# Shaping a nanobody to a lipocalin-like surface

This site on a lipocalin-like domain-containing protein from Cyclobacteriaceae mixes hydrophobic side chains on strands with polar loops and short helices. A binder must cover the greasy groups without stranding polar atoms that would otherwise bond to water. All structures and effects on binding here are computed, and none has been checked by experiment.

Target sequence: MKRPTLIYLLGMFLSSCALLEDNNSQVSTEVRNSSELTEILTSATGLSIITFIEDGRDKTSQFSGYIFSFNTDGSVRASLNGIDISGTYRVFRDDGRLELEMDFPLNSPLYELDDDWYFESKTSDTLSFEDSGDRLVFQF

Starting nanobody: QVQLQESGGGLVQPGGSLRLSCAASGSISSIDMMGWYRQPPGKQREWVATILRDGSTNYADSVKGRFAISRDNAKNTVYLQMNDLKPEDTAVYYCNAFKDLEWSWGQGTQVTVSS

Here is the predicted structure of the unmutated complex.
């Protein structure tokens, strides 16, 4: 039942990736493990939701104006015009897939984000997740 | 913590109109965010509209142009004017408020759009 999240919290040694000298091929955009996905999330100055599709319905406008910040302590903050709503997150691998799990309090209207989101892809300015046809896309 | 009470629900024919009210305990001028949500029969709760302290509003695509959220600070009440109602608008409607880092929800009011 408990997940080994403490191991990934100690992964704050992100500078050790800088020890790998990779001349030309340094610009790999591949996200291979939970530590890499966590670093992408926590290094962003703020993320916007540009796509949220649930049960085939586009609900993106619900999140218009929200800026999401992921912190190294496992907290996530959604800010709307200086109004901060707090939640928690975890990044892990389950059954061969990278997952982002977010948890906002049940009384929060952001509860629709409370789900296990399977990592799908990263571009230079987006981070894409899916869950059984549902879609969640952040923009840097 | 803000106490909220919805009213104004009822049975209405398609194409009709209804205005919901959400009365708040205390001054709503200090509430950061208020909104309306709805839960259709057998479905998850969904967002309808939001109004911020500065008066800015936003709407779900399914209700844009038909519904209007507004507030009356003197009466400490937020309204949802619902026009051109459709059977798909049938739901329990909830209002909520975000103040002092806390969310508060009303108990809901039933809206039924049926011929």

Numbering is sequential along each chain, without an antibody scheme. Initially, the nanobody's CDR1 meets target I83, CDR2 reaches S61, L80 and N81, and CDR3 spans I83, I85 and N107 to P109. Framework residues add packing and a salt bridge to target R57. Each step makes two substitutions in the best design so far and is judged against it.

## CDR2 and the target strands

Step 1 makes N58W+E102D, and predicted affinity is higher. In CDR2, N58 hydrogen-bonds to the backbone of target S61; tryptophan instead lies against S64, G65 and L80, plausibly burying more surface. Binder S56 gains a hydrogen bond to target N81, while CDR3 position 102 has no steady contact either way. Both substitutions are kept.

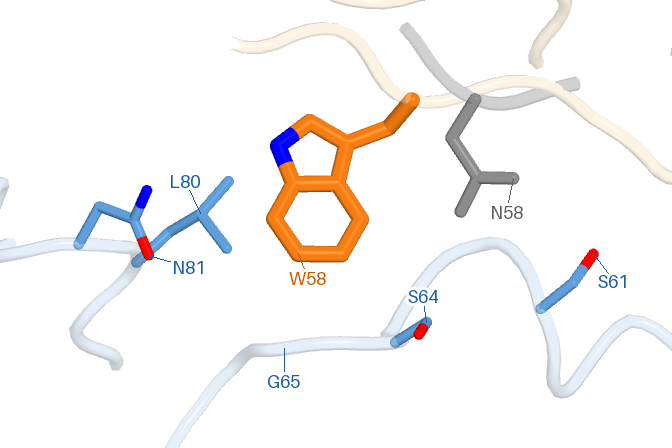
N58W beside target S61, S64, G65 and L80, with the old side chain gray, the new one orange and target residues blue. In every panel, a dashed line is a polar contact in that particular model; the text follows the consensus of the predictions, so the two can differ.

With W58L+F98L in step 2, predicted affinity is far lower. Of the tryptophan's partners, L58 retains only target L80. In CDR3, F98 rests on target I83 and I85, but leucine just grazes I83. Hydrophobicity without a ring's breadth seems insufficient.

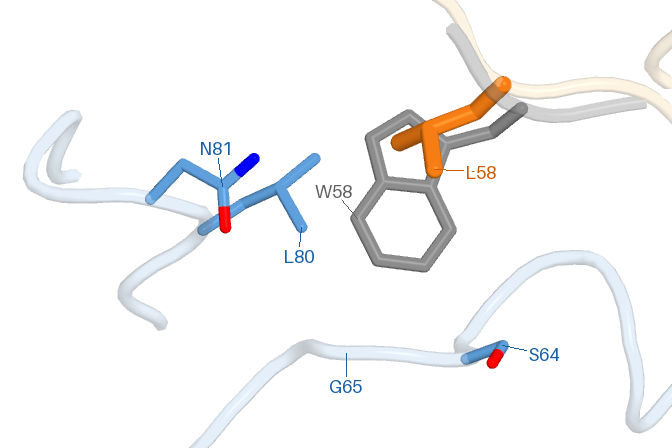
W58L near target S64, G65 and L80.

Step 3, D32I+D54E, is far inferior by the score. Originally, CDR1's D32 lies against target I83 and CDR2's D54 brushes N81. The variant has no reliable modeled placement, leaving the cause open.

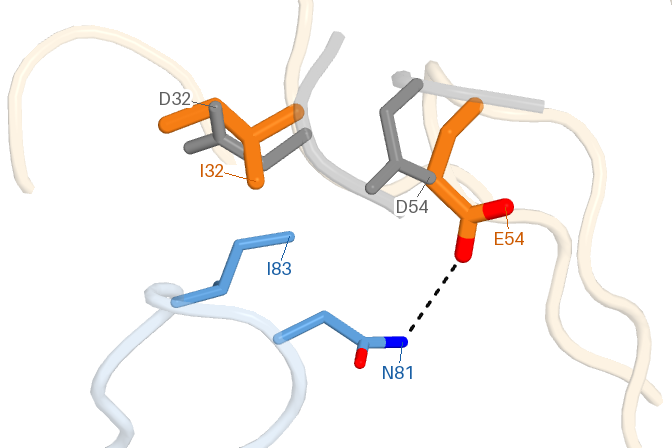
D32I+D54E with target N81 and I83.

D32E+F98Y gives higher predicted affinity in step 4. E32 still meets target I83. Y98 preserves the packing on I83 and I85 and adds a hydrogen bond to the backbone of target D84, so tyrosine appears to suit both the greasy and polar parts of this strand. The pair is carried forward, its individual contributions unresolved.

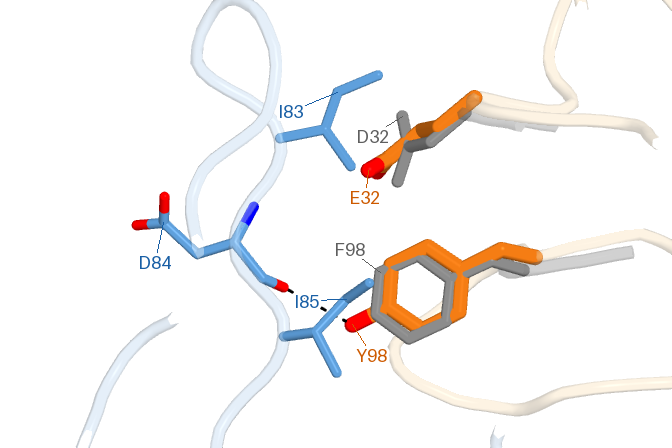
F98Y+D32E at target I83, D84 and I85.

In step 5, M33V+D54Y is much inferior by the score. Valine shortens a CDR1 side chain resting on target I83, and tyrosine adds bulk near N81. Either could disturb the fit, but no dependable pose emerges.

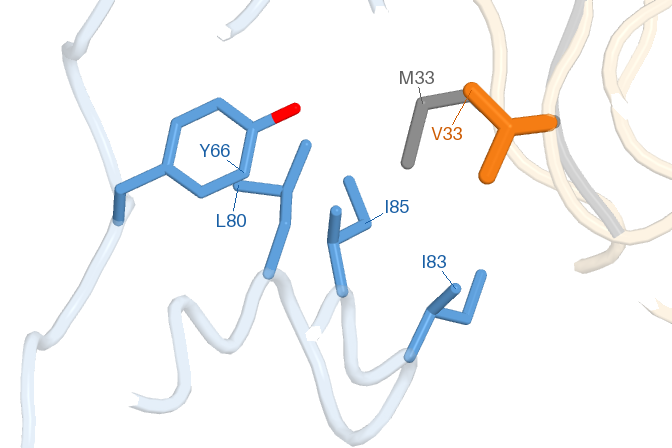
M33V laid onto the earlier pose, near target Y66, L80, I83 and I85.

Predicted affinity is lower for W58K+D102E in step 6. K58 still touches target L80 and hydrogen-bonds to S61 and S64, and binder R45 gains a backbone bond to target Y111. However, binder W47, L52 and S56 lose contacts with target S61, I83 and N81, respectively. Position 102 remains unengaged. Exposed hydrogen bonds, competing with water, may poorly replace ring packing.

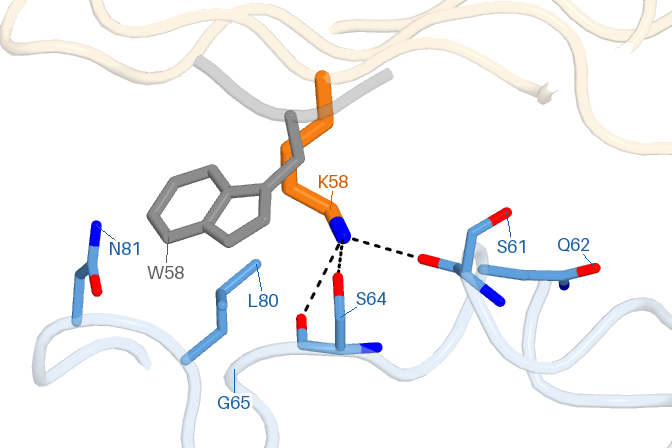
W58K among target S61, S64 and L80.

## The polar loops around N81 and N107

Step 7 introduces D54A+S104N, with far lower predicted affinity. D54 and CDR3's S104 only brush target N81 and N107, respectively. Such light contacts do not explain why the variant lacks a trustworthy pose.

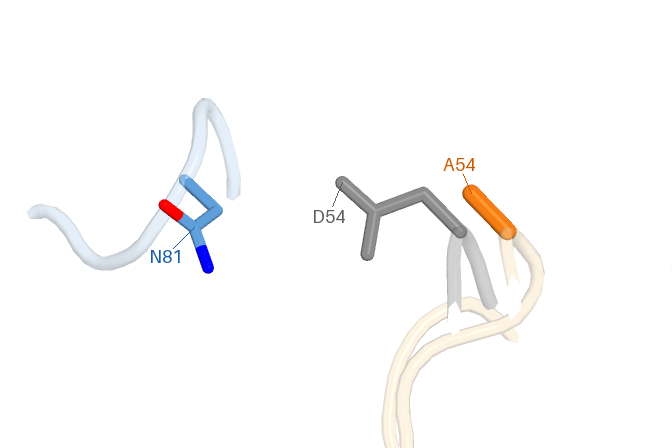
D54A next to target N81.

W58A+Y98L, step 8, is also far inferior by the score. It removes the rings covering target S64 and L80 on one side and I83 and I85 on the other, along with the bond to D84. The complex cannot be modeled confidently, perhaps because two anchors go at once.

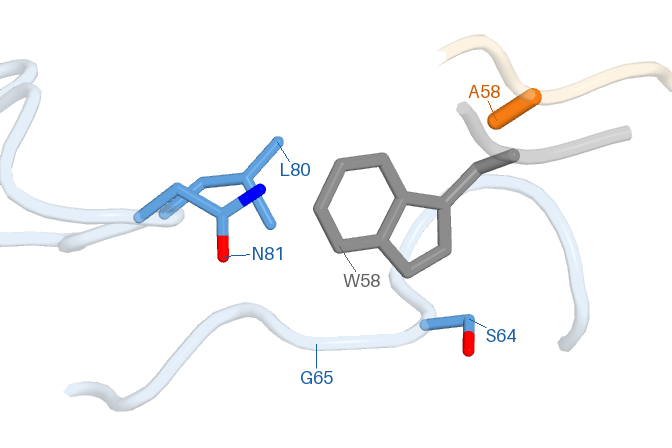
W58A facing target S64, G65 and L80.

For S56A+W103K in step 9, predicted affinity is much lower. Alanine lacks the hydroxyl that bonds to target N81. Lysine replaces a CDR3 tryptophan spread across target I85, N107, S108 and P109, a surface a slender, charged chain probably covers poorly. The new placement is uncertain.

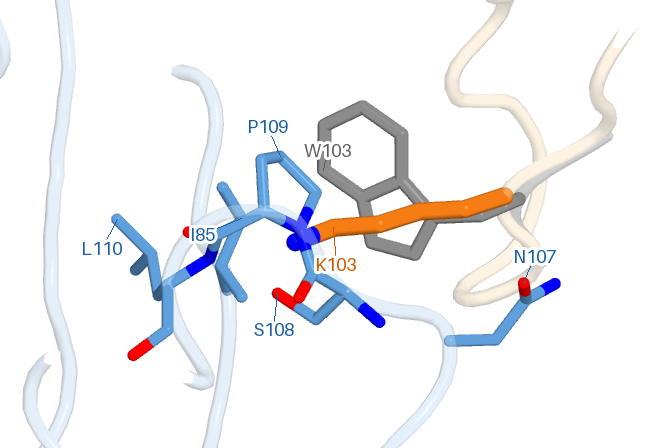
W103K laid onto the earlier pose, by target I85 and N107 to L110.

## Packing around L80 and I83

Step 10, E32M+L52V, is inferior by the score. M32 keeps the contact with target I83. In CDR2, the shorter V52 holds L80 and I83 but no longer reaches N81, and binder W103 loses its backbone bond to target N107. Neither substitution can be singled out.

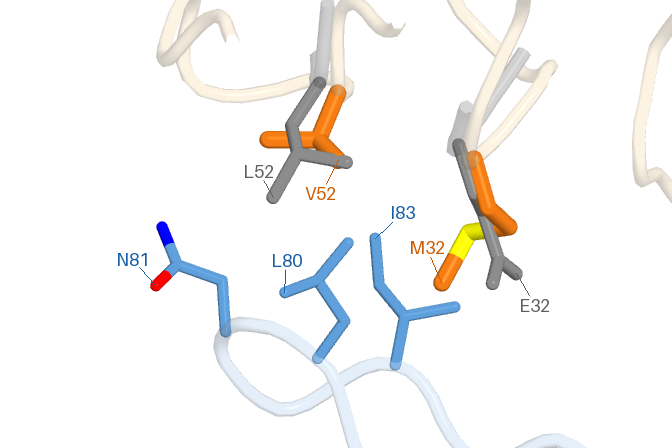
L52V+E32M around target L80, N81 and I83.

W58K+Y98L yields far lower predicted affinity in step 11. K58 touches target L80 and bonds to the S64 backbone, but L98 gives up I85 and D84 and scarcely reaches I83. The bonds from binder S56 and W103 to target N81 and N107 also disappear. The larger drop than in step 6 suggests a cost to losing Y98.

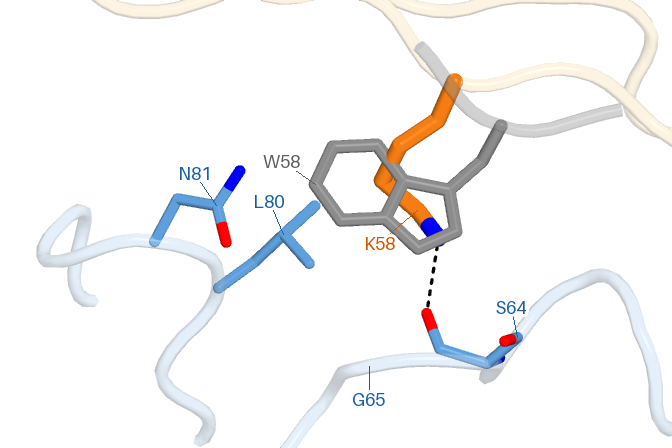
W58K alongside target S64, G65 and L80.

In step 12, L52V+W58T has lower predicted affinity. V52 again lets go of target N81, while threonine makes no lasting contact where tryptophan covered S64 and L80, presumably being too short. Binder W103 again loses its backbone bond to target N107.

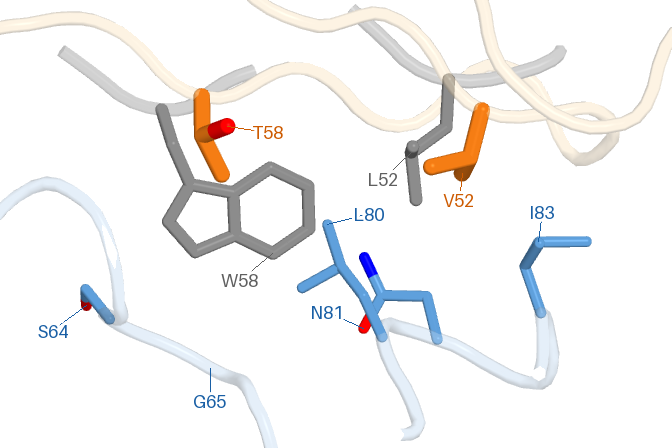
L52V+W58T near target S64, L80, N81 and I83.

S56G+Y98I is far inferior by the score in step 13. Glycine removes the hydroxyl serving target N81, and isoleucine offers neither tyrosine's ring for I83 and I85 nor its hydroxyl. Without a credible pose, these remain possible explanations only.

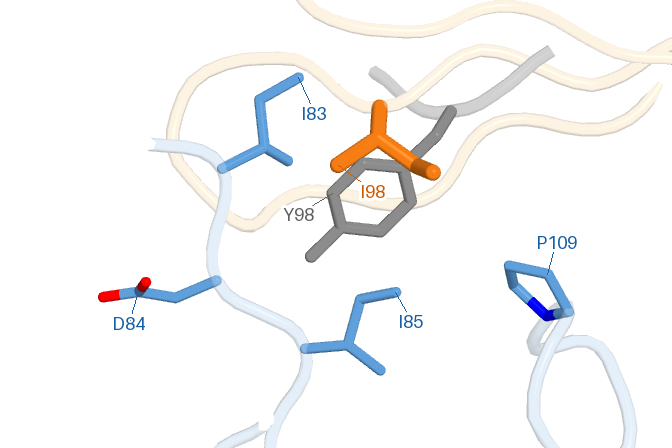
Y98I opposite target I83, D84 and I85.

Step 14 combines L52V+L101K, and the result is superior by the score. V52 keeps only target I83, dropping L80 and N81, while CDR3 position 101 has no steady contact before or after. Elsewhere, binder D54 gains a hydrogen bond to target N81 and W105 packs against P109. Since L52V also appears in two inferior variants, the benefit may come from K101 or from the combination, apparently indirectly. Both are retained.

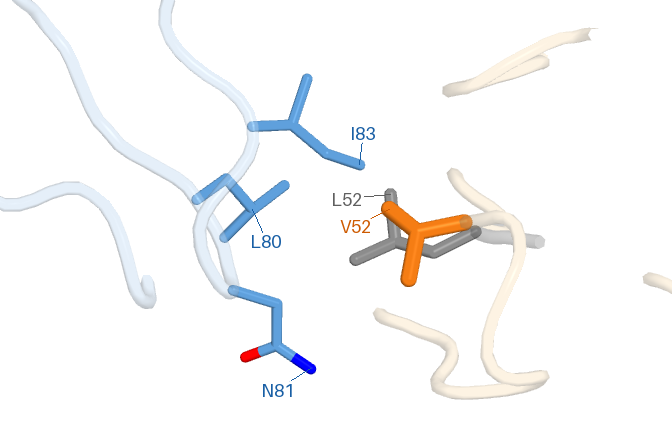
L52V beside target L80, N81 and I83.

## The N81 loop and its neighbors

Predicted affinity is far lower with E32D+D54S in step 15. D32 still touches target I83 and S54 still bonds to N81, so local contacts do not account for the drop. The losses lie elsewhere: binder Q44 and S56 stop bonding to target K59 and N81, and W105 leaves P109.

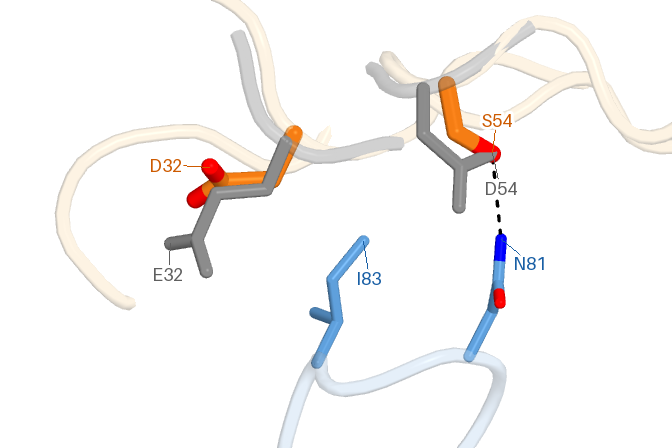
E32D+D54S against target N81 and I83.

Step 16, E32K+W58F, is much inferior by the score. It reverses the charge beside target I83 and shrinks the ring that now covers S64, L80 and N81. No reliable pose results, so phenylalanine's own effect is unknown.

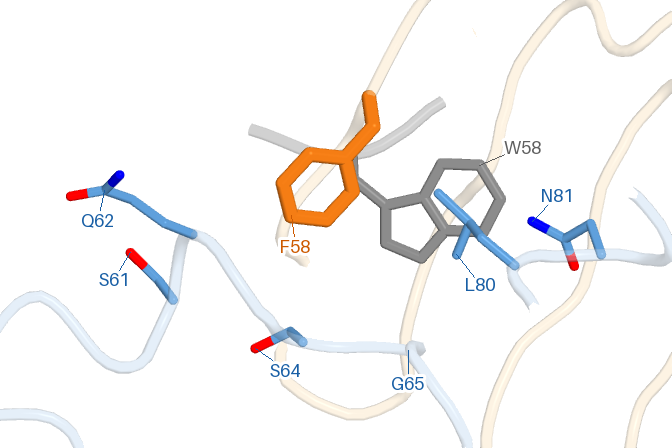
W58F near target S64, L80 and N81.

D54Q+W58R gives much lower predicted affinity in step 17. Q54 loses the bond to target N81, only skimming it and I83. R58 touches L80 and bonds to the target backbone at S61, Q62 and S64, but the nanobody shifts, and its Q44, W47 and W105 lose target K59, S61 and P109, respectively. The new bonds seem to come at the expense of the wider fit.

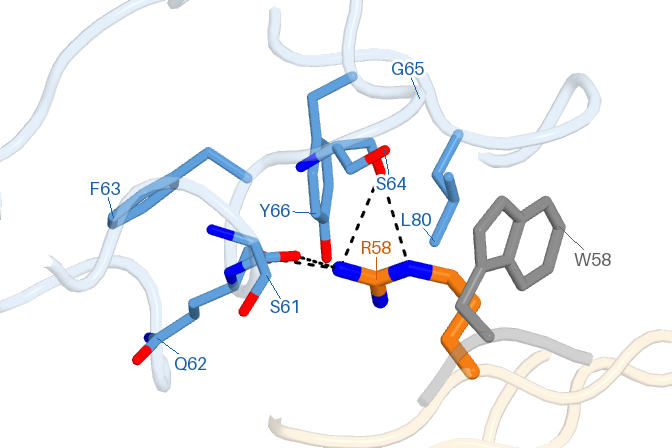
W58R with target S61, Q62, S64 and L80.

In step 18, E32D+Y98L is far inferior by the score. D32 stays on target I83, but L98 merely grazes I83, D84 and I85 and loses the hydrogen bond. Binder W58 gains a bond to the target S64 backbone, while Q44 loses K59. Thinner strand coverage is a likely cause.

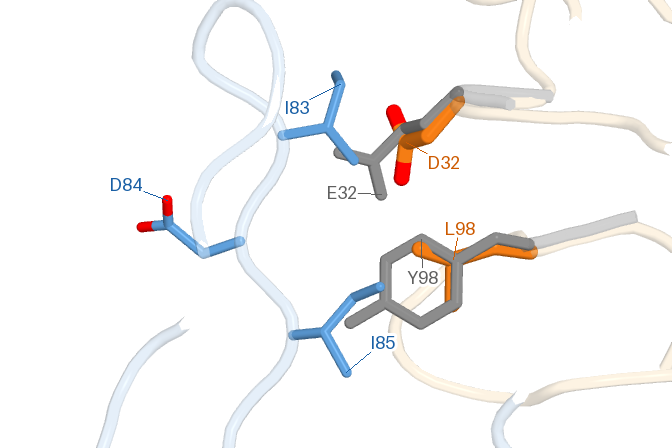
Y98L+E32D along target I83, D84 and I85.

## The whole interface

The best design overall comes from step 14 and carries D32E+L52V+N58W+F98Y+L101K+E102D. Its interface is modeled with confidence, and its predicted affinity is far higher than the starting nanobody's.

Final nanobody: QVQLQESGGGLVQPGGSLRLSCAASGSISSIEMMGWYRQPPGKQREWVATIVRDGSTWYADSVKGRFAISRDNAKNTVYLQMNDLKPEDTAVYYCNAYKDKDWSWGQGTQVTVSS

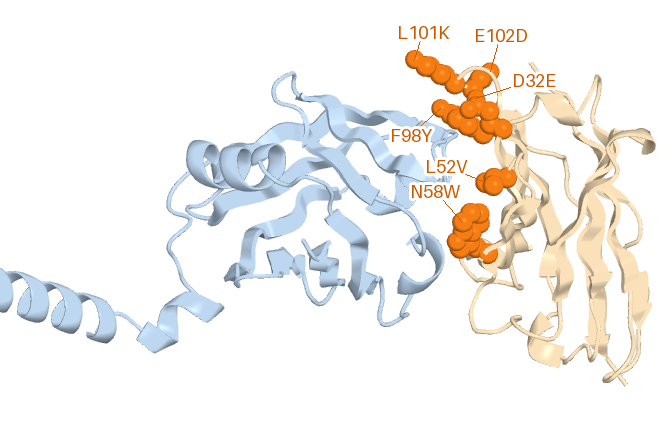
The final complex, with the target pale blue, the binder pale orange and side chains that differ from the start as orange spheres.

The predictions favor broad aromatic side chains at three binder positions: W58 over target S64, L80 and N81; Y98 over I83 and I85, bonding to the D84 backbone; and W103 across I85 and N107 to P109. Around them, binder E32, M33 and V52 enclose target I83, while the short polar D54 and S56 bond to N81. The framework, largely unvaried here, contributes Y37 and W105 on target P109, W47 on S61 and Q62, and Q44 and E46 paired with K59 and R57.

Because substitutions come in pairs, the recurring patterns are the firmest guide. The predictions argue against aliphatic residues at binder position 98, against trading W58 for smaller or positively charged side chains even when they add hydrogen bonds, and against replacing D54, since every variant that does so has far lower predicted affinity.